# Substitutions in a minibinder against a bacterial SDR family oxidoreductase

Target, a bacterial SDR family oxidoreductase: MSPHQGPSPVPAPEIWGQAAAPGAHAYHASKGALIMMSKNAAITYASDGIRVNSIQPGFIDTPLTQAQDPAINANIIGRLTPMKRAGTPLEVANGCLFLACDESSFMTGAELVIDGGYLAQ

Starting minibinder: MKTLEEVVEELVKKFPKESIDERTDDGDGPTILVPKDGLRLVVSPSSKKQYEISEVKVDGDIIKVLLKEK

Folding the sequences together gives this model.
């Protein structure tokens, strides 16, 4: 997750901002716990021949983000995303495919970030 | 040795309630779990099978990825 005061991940405009909740800090802590749980699952099930990996998408062009305030979207894309565009659902799906296939057979407990450089800064 | 289905059922119970919105099954292949916080877990057997994307569906902020064996 972005380590800064990014907006809430919830999709609806009326809950987009952090106005009603602890916002980005509480969201960030929850995501960190989920990532650690996925790594624990990877360790737990490795002896069963099961791999567990996670994907962290950035700003993706979906019906929900299309319904958001265009100014907010433009700021995320233009200022916070180094690649200067939204990702596509297919770009996320290709990450899922890679993790599903033998090309990633020695990957377990990994985090695959697909965010146009958002978290690299 | 646990099966993929058994592992997925255990994982759904281990994550906090309501942290998982949707999962996508494609038979005996990998399972994709969609936690509510934008994470996506890919739970894959150590198999030598190859997959291809059959369909990508989008429902709100949920990206459903359907895989089929090549």
């Amino acid at each position: 997750m972005s380590p800064h005061q990014g907006p809430s991940p919830v999709p609806a405009p009326e809950i987009w901002g952090q106005a009603a909740a602890p916002g980005a800090h509480a969201y960030h802590a929850s995501k960190g716990a989920l990532i650690m749980m996925s790594k624990n699952a990877a360790i737990t099930y490795a002896s069963d021949g099961i791999r567990v990996n996670s994907i962290q998408p950035g700003f993706i062009d979906t019906p929900l983000t299309q319904a958001q305030d265009p100014a907010i979207n433009a700021n995320i894309i233009g200022r916070l995303t180094p690649m200067k565009r939204a990702g596509t659902p297919l770009e996320v799906a290709n990450g899922c495919l890679f993790l599903a296939c033998d090309e990633s057979s020695f990957m377990t407990g990994a985090e695959l970030v697909i965010d146009g450089g958002y978290l690299a800064q | 040795m646990k099966t993929l289905e058994e592992v997925v059922e255990e994982l759904v119970k281990k994550f906090p309630k309501e942290s998982i919105d949707e999962r996508t099954d494609d038979g005996d292949g990998p399972t994709i779990l969609v936690p509510k916080d934008g994470l996506r877990l890919v739970v894959s057997p150590s198999s030598k099978k190859q997959y291809e994307i059959s369909e990508v569906k989008v429902d709100g902020d949920i990206i459903k990825v359907l895989l089929k064996e090549k």

All structures and binding effects described here are computed predictions, not laboratory measurements.

## Step 1: valine 58 to leucine

Changing valine 58 to leucine in binder strand 4 gives a predicted loss, so the starting design remains the template, the best design so far. Both side chains rest against target Thr62, Pro63 and Pro89, and the contacts do not explain the difference. Valine, being beta-branched, may simply suit the strand better.

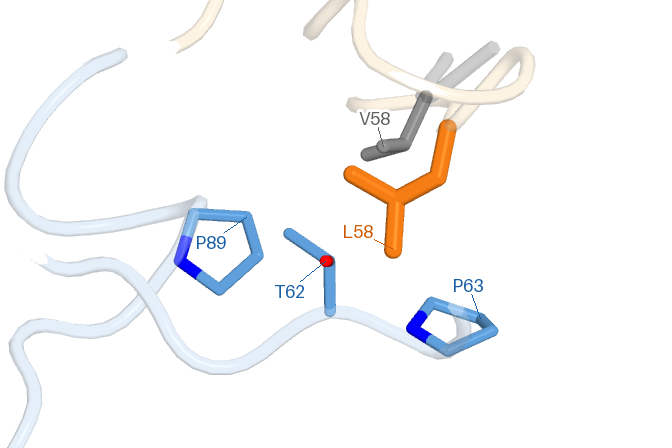
Valine 58 to leucine beside target Thr62, Pro63 and Pro89, with the old side chain gray, the new one orange and target residues blue. Throughout, dashed lines are the polar contacts of just the one model drawn; the text counts only contacts that most of the models share.

## Step 2: leucine 4 to valine

Leucine 4 to valine, in the binder's helix, produces a predicted loss and is not kept. Leucine lies against target Ile50, which the shorter valine hardly reaches. Contacts also shift elsewhere: binder Val34 and Lys36 gain some, while binder Pro30, Leu41 and Val42 lose some, so the cause may not be local.

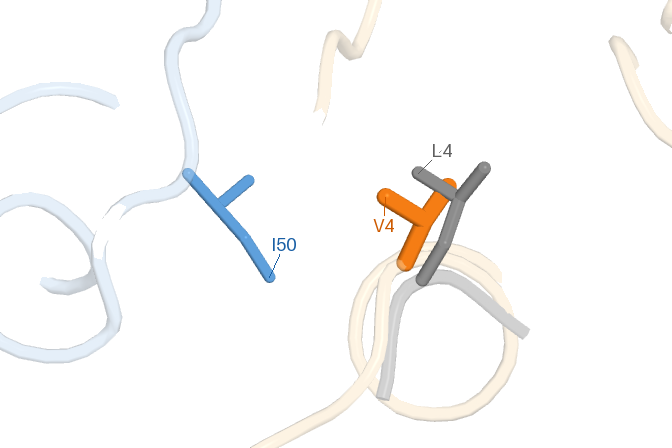
Leucine 4 to valine beside target Ile50.

## Step 3: leucine 4 to methionine, phenylalanine 15 to tyrosine, isoleucine 53 to leucine

Together these substitutions bring a predicted loss, and the template stands. Binder Met4 only grazes target Ile50. In the loop after the helix, Tyr15 hydrogen-bonds to the backbone of target Met37 and Ser38 but gives up phenylalanine's contact with target Leu34. In strand 4, Leu53 keeps target Ala93 and Leu97 but loses Asn94. The new hydrogen bonds may not repay the lost packing, though no single substitution can be blamed.

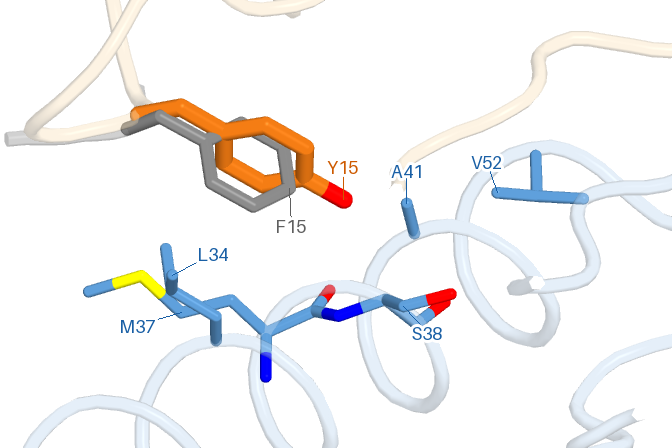
Phenylalanine 15 to tyrosine near target Leu34, Met37 and Ser38.

## Step 4: leucine 41 to alanine, isoleucine 63 to leucine

A large predicted loss follows, and the pair is discarded. Leu41, in binder strand 3, sits against target Ser38 and Ser54, whereas alanine scarcely meets the surface. In strand 5, Leu63 retains target Pro89 and Val92 but loses Ile60. Either change could leave the interface less well filled.

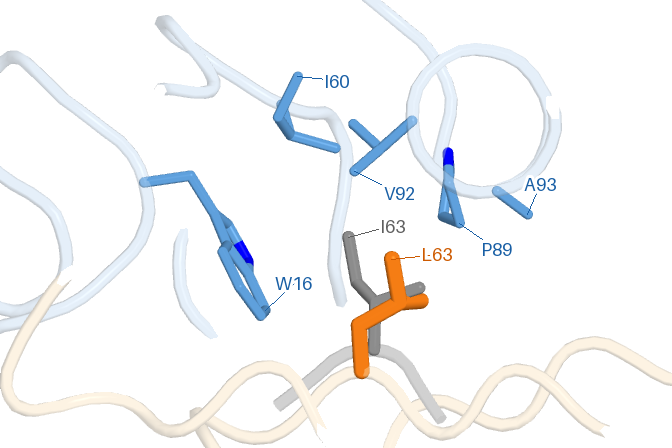
Isoleucine 63 to leucine near target Ile60, Pro89 and Val92.

## Step 5: aspartate 26 to threonine, arginine 40 to tyrosine, lysine 57 to glutamate

This combination yields a predicted gain and becomes the template. In binder strand 3, Tyr40 preserves the backbone hydrogen bond to target Ile55, while its packing moves from Ile55 to Pro57. Aromatic rings often stack well on proline, which offers a plausible explanation. Binder positions 26 and 57, in strands 1 and 4, make no lasting target contact before or after, but their contribution cannot be excluded. Binder Ser46 loses a hydrogen bond to target Gly49.

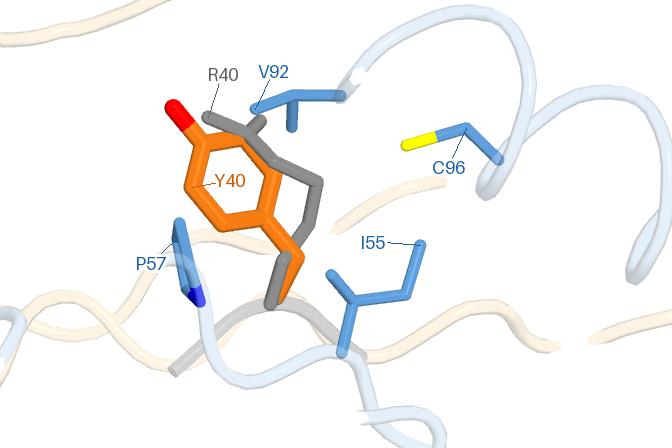
Arginine 40 to tyrosine near target Ile55, Pro57, Val92 and Cys96.

## Step 6: proline 30 to leucine, leucine 39 to glutamate, isoleucine 53 to leucine

The result is a large predicted loss, and nothing is carried forward. Leu39, in binder strand 3, nestles among target Leu34, Ile35, Ser54 and Gln56. Glutamate adds a hydrogen bond to Ser54 but loses Ile35 and Gln56, and placing a charge in this partly nonpolar site is probably costly. Binder Leu53 again loses target Asn94, while Leu30, in strand 2, meets target Ala100 as proline does.

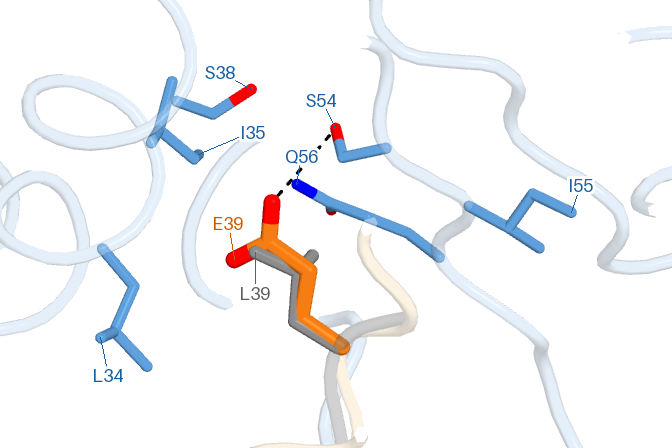
Leucine 39 to glutamate near target Leu34, Ile35, Ser54 and Gln56.

## Step 7: leucine 11 to glutamine, leucine 39 to threonine, isoleucine 53 to alanine

These substitutions cause a large predicted loss, leaving the template unchanged. Binder Thr39 only brushes the site that leucine fills. Ala53 gives up target Ala93 and Asn94 and hardly reaches Leu97. In the binder's helix, Gln11 still touches target Ala41, but with a more polar side chain. All three remove hydrophobic surface, a likely shared cause.

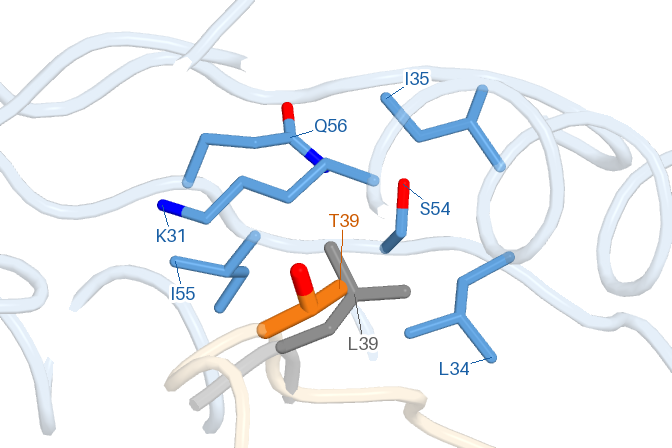
Leucine 39 to threonine near target Lys31, Leu34, Ile35 and Ser54.

## Step 8: proline 30 to asparagine, isoleucine 63 to threonine, leucine 67 to isoleucine

The set shows a large predicted loss and is dropped. Binder Ile63 spans target Ile60, Pro89 and Val92, whereas the smaller, polar threonine reaches only Pro89. Binder Asn30 and Ile67 keep their predecessors' contacts with target Ala100 and Leu97, respectively. Poorer coverage at position 63 is the most visible explanation, although that substitution is not tested alone.

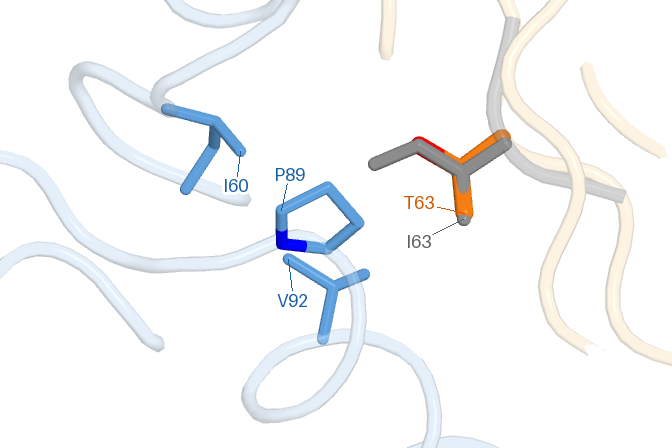
Isoleucine 63 to threonine beside target Ile60, Pro89 and Val92.

## Step 9: glutamate 10 to proline, leucine 39 to phenylalanine, tyrosine 40 to phenylalanine

Here the predicted loss is large, and the template is retained. Binder Glu10 lies against target Tyr45 and hydrogen-bonds to it. Proline all but abandons that contact and, lacking a backbone amide hydrogen, may distort the helix. Binder Phe39 trades target Gln56 for Lys31, and Phe40 extends its packing to target Ile55, Val92 and Cys96. Any benefit from the added packing cannot be separated from the other changes.

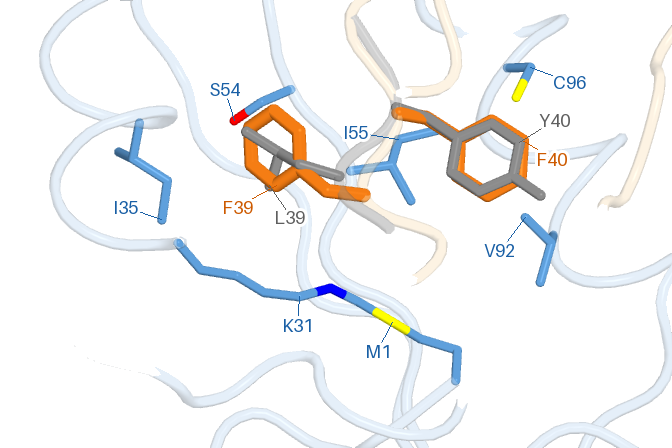
Leucine 39 to phenylalanine and tyrosine 40 to phenylalanine near target Lys31, Ile35, Ile55, Val92 and Cys96.

## Step 10: lysine 2 to glutamate

Lysine 2 to glutamate, in the binder's N-terminal loop, leads to a predicted loss and is set aside. The backbone hydrogen bond to target Asp48 survives, but packing against target Tyr45 disappears, both here and at binder Glu10. Binder Leu4 also leaves target Ile50. A negative charge next to Asp48 is probably less favorable than lysine's positive one.

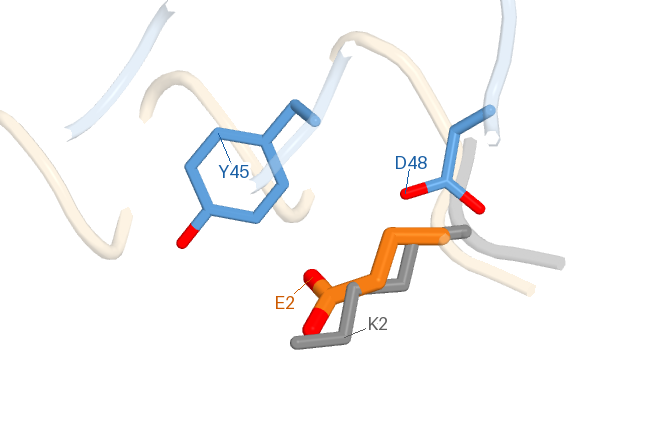
Lysine 2 to glutamate beside target Tyr45 and Asp48.

## Step 11: leucine 67 to phenylalanine

A predicted loss accompanies leucine 67 to phenylalanine in binder strand 5, so leucine stays. The ring keeps target Leu97 and additionally reaches Cys96 and Ala100, while binder Val65 loses its own contact with Cys96. The larger side chain may crowd a patch that its neighbors already cover.

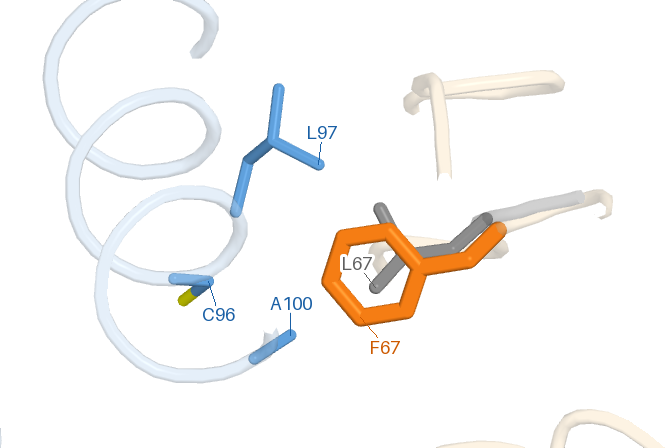
Leucine 67 to phenylalanine beside target Cys96, Leu97 and Ala100.

## Step 12: leucine 4 to tryptophan, valine 7 to isoleucine, valine 56 to isoleucine

Enlarging these side chains gives a predicted loss, and none is adopted. In the binder's helix, Trp4 still meets target Ile50, and Ile7 adds target Asp48 to Tyr45 and Ile50. In strand 4, Ile56 shifts from target Pro89 to Leu90 and Ala93. Meanwhile, binder Met1 loses Asp48, and Lys2 loses both its hydrogen bond to that residue and its packing against Tyr45. Extra bulk in the helix may displace the binder's N-terminus.

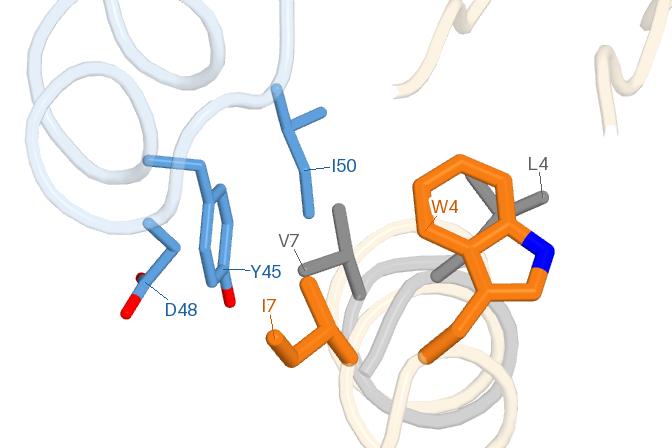
Valine 7 to isoleucine and leucine 4 to tryptophan near target Tyr45, Asp48 and Ile50.

## Step 13: glutamate 18 to aspartate

Glutamate 18 to aspartate brings a predicted gain and enters the template. This binder loop position has no persistent target contact with either side chain. Elsewhere, binder Leu39 picks up target Lys31 and binder Leu4 loses target Ile50. These shifts do not clearly explain the result; an effect on loop conformation is possible.

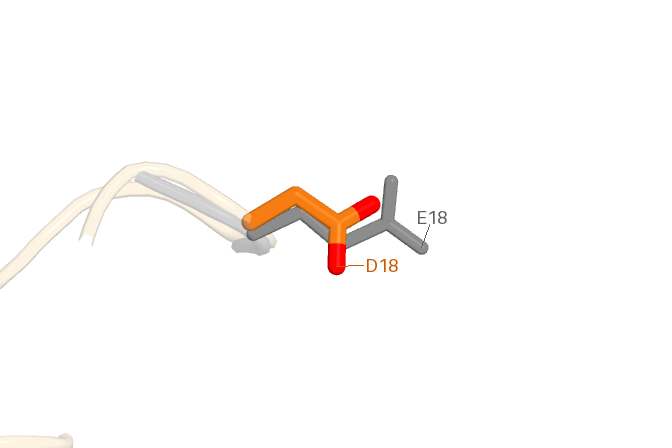
Glutamate 18 to aspartate, with no target residue near enough to draw.

## Step 14: serine 44 to alanine

Predicted binding is essentially unchanged by serine 44 to alanine in binder strand 3, and the template keeps serine. The backbone hydrogen bond with target Arg51 persists. Alanine gives up serine's packing against Arg51 and its hydrogen bond to the backbone of target Leu99, but gains contact with target Ala100. The exchange appears roughly even.

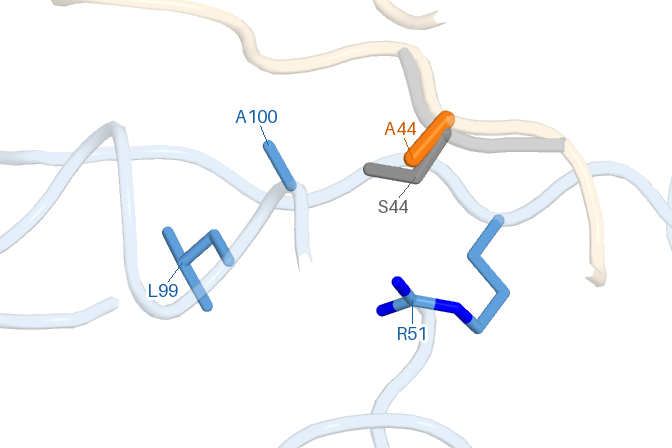
Serine 44 to alanine beside target Arg51, Leu99 and Ala100.

## Step 15: serine 44 to alanine, proline 45 to isoleucine, serine 46 to glutamine

Changing these consecutive residues produces a large predicted loss, so the template holds. Binder Ala44 behaves as before, and Ile45 settles against target Ile50, which proline only skims. Gln46, in the following loop, loses serine's backbone pairing with target Gly49. Farther away, binder Gly60 loses its backbone hydrogen bond to target Leu64, and binder Leu39 leaves target Lys31. Because Ala44 alone is neutral, the changes at 45 and 46 are the likelier cause, perhaps by reshaping the end of the strand.

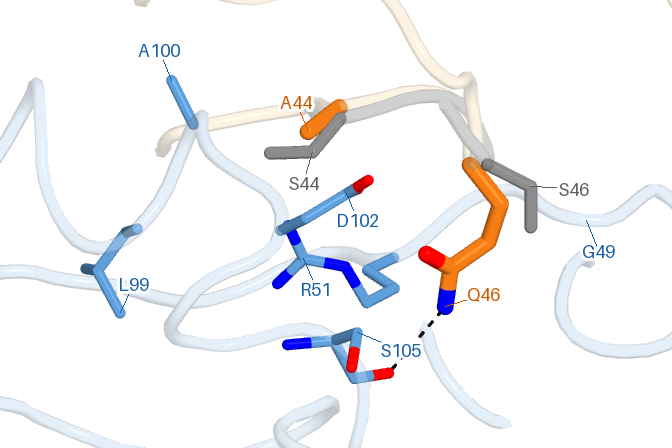
Serine 44 to alanine and serine 46 to glutamine near target Gly49, Arg51, Ala100 and Asp102.

## Step 16: proline 35 to leucine, serine 44 to alanine

The pair delivers a predicted gain and is carried forward. Leu35, in binder strand 2, touches target Leu34 as proline does, and Ala44 repeats its exchange of a hydrogen bond for contact with target Ala100. In the binder's helix, Leu11 gains packing against target Ala41 and Tyr45, and Lys14 gains a hydrogen bond to that tyrosine. Since Ala44 is neutral on the same template, the result points to Leu35, alone or in concert with it. Leucine may cover target Leu34 better or allow the helix to settle more closely.

## The resulting design

The best design overall comes from step 16 and shows a large predicted gain over the start. It carries glutamate 18 to aspartate, aspartate 26 to threonine, proline 35 to leucine, arginine 40 to tyrosine, serine 44 to alanine and lysine 57 to glutamate. Its interface is modelled with confidence.

Final minibinder: MKTLEEVVEELVKKFPKDSIDERTDTGDGPTILVLKDGLYLVVAPSSKKQYEISEVEVDGDIIKVLLKEK

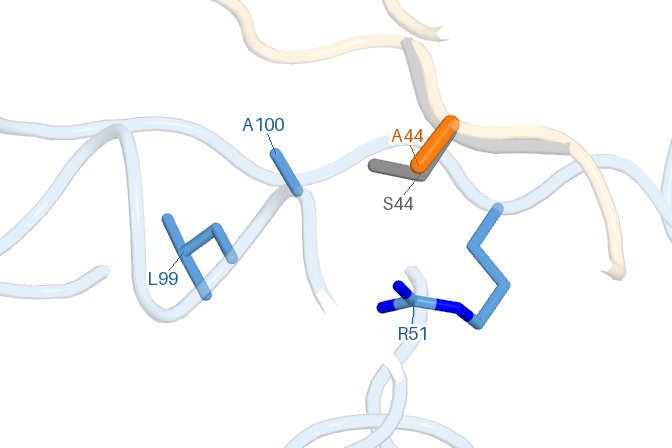
Serine 44 to alanine in step 16, beside target Arg51, Leu99 and Ala100.



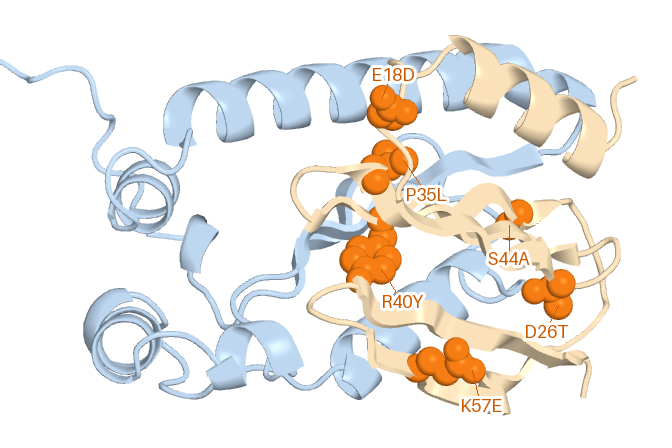
The final complex, with the target pale blue, the binder pale orange and side chains that differ from the start as orange spheres.

## What the target wants from a binder

The predictions favor a binder that pairs edge to edge with the target's beta strand. Binder Tyr40, Val42, Ala44 and Ser46 make backbone hydrogen bonds to target Ile55, Asn53, Arg51 and Gly49, respectively. Along this stretch, the favored designs have leucines at 39 and 41, tyrosine at 40 against target Pro57 and Val92, a small residue at 44, and Pro45 and Ser46 left intact.

Nonpolar packing flanks the pairing. On one side, binder Phe15, Pro16 and Leu35 cover target Leu34, while Val7 and Leu11 meet target Tyr45, supported by hydrogen bonds from binder Glu10 and Lys14. On the other, the beta-branched binder residues Ile53, Val56, Val58, Ile63 and Val65 line the target helix running from Pro89 to Leu97.

Single substitutions argue against a negative charge at binder position 2, valine at 4, leucine at 58 and phenylalanine at 67. With less certainty, combined substitutions argue against small or polar residues at 39, 41, 53 and 63, and against proline or extra bulk in the helix. Added contacts do not ensure a predicted gain, and positions outside the interface, such as binder Asp18, can also matter.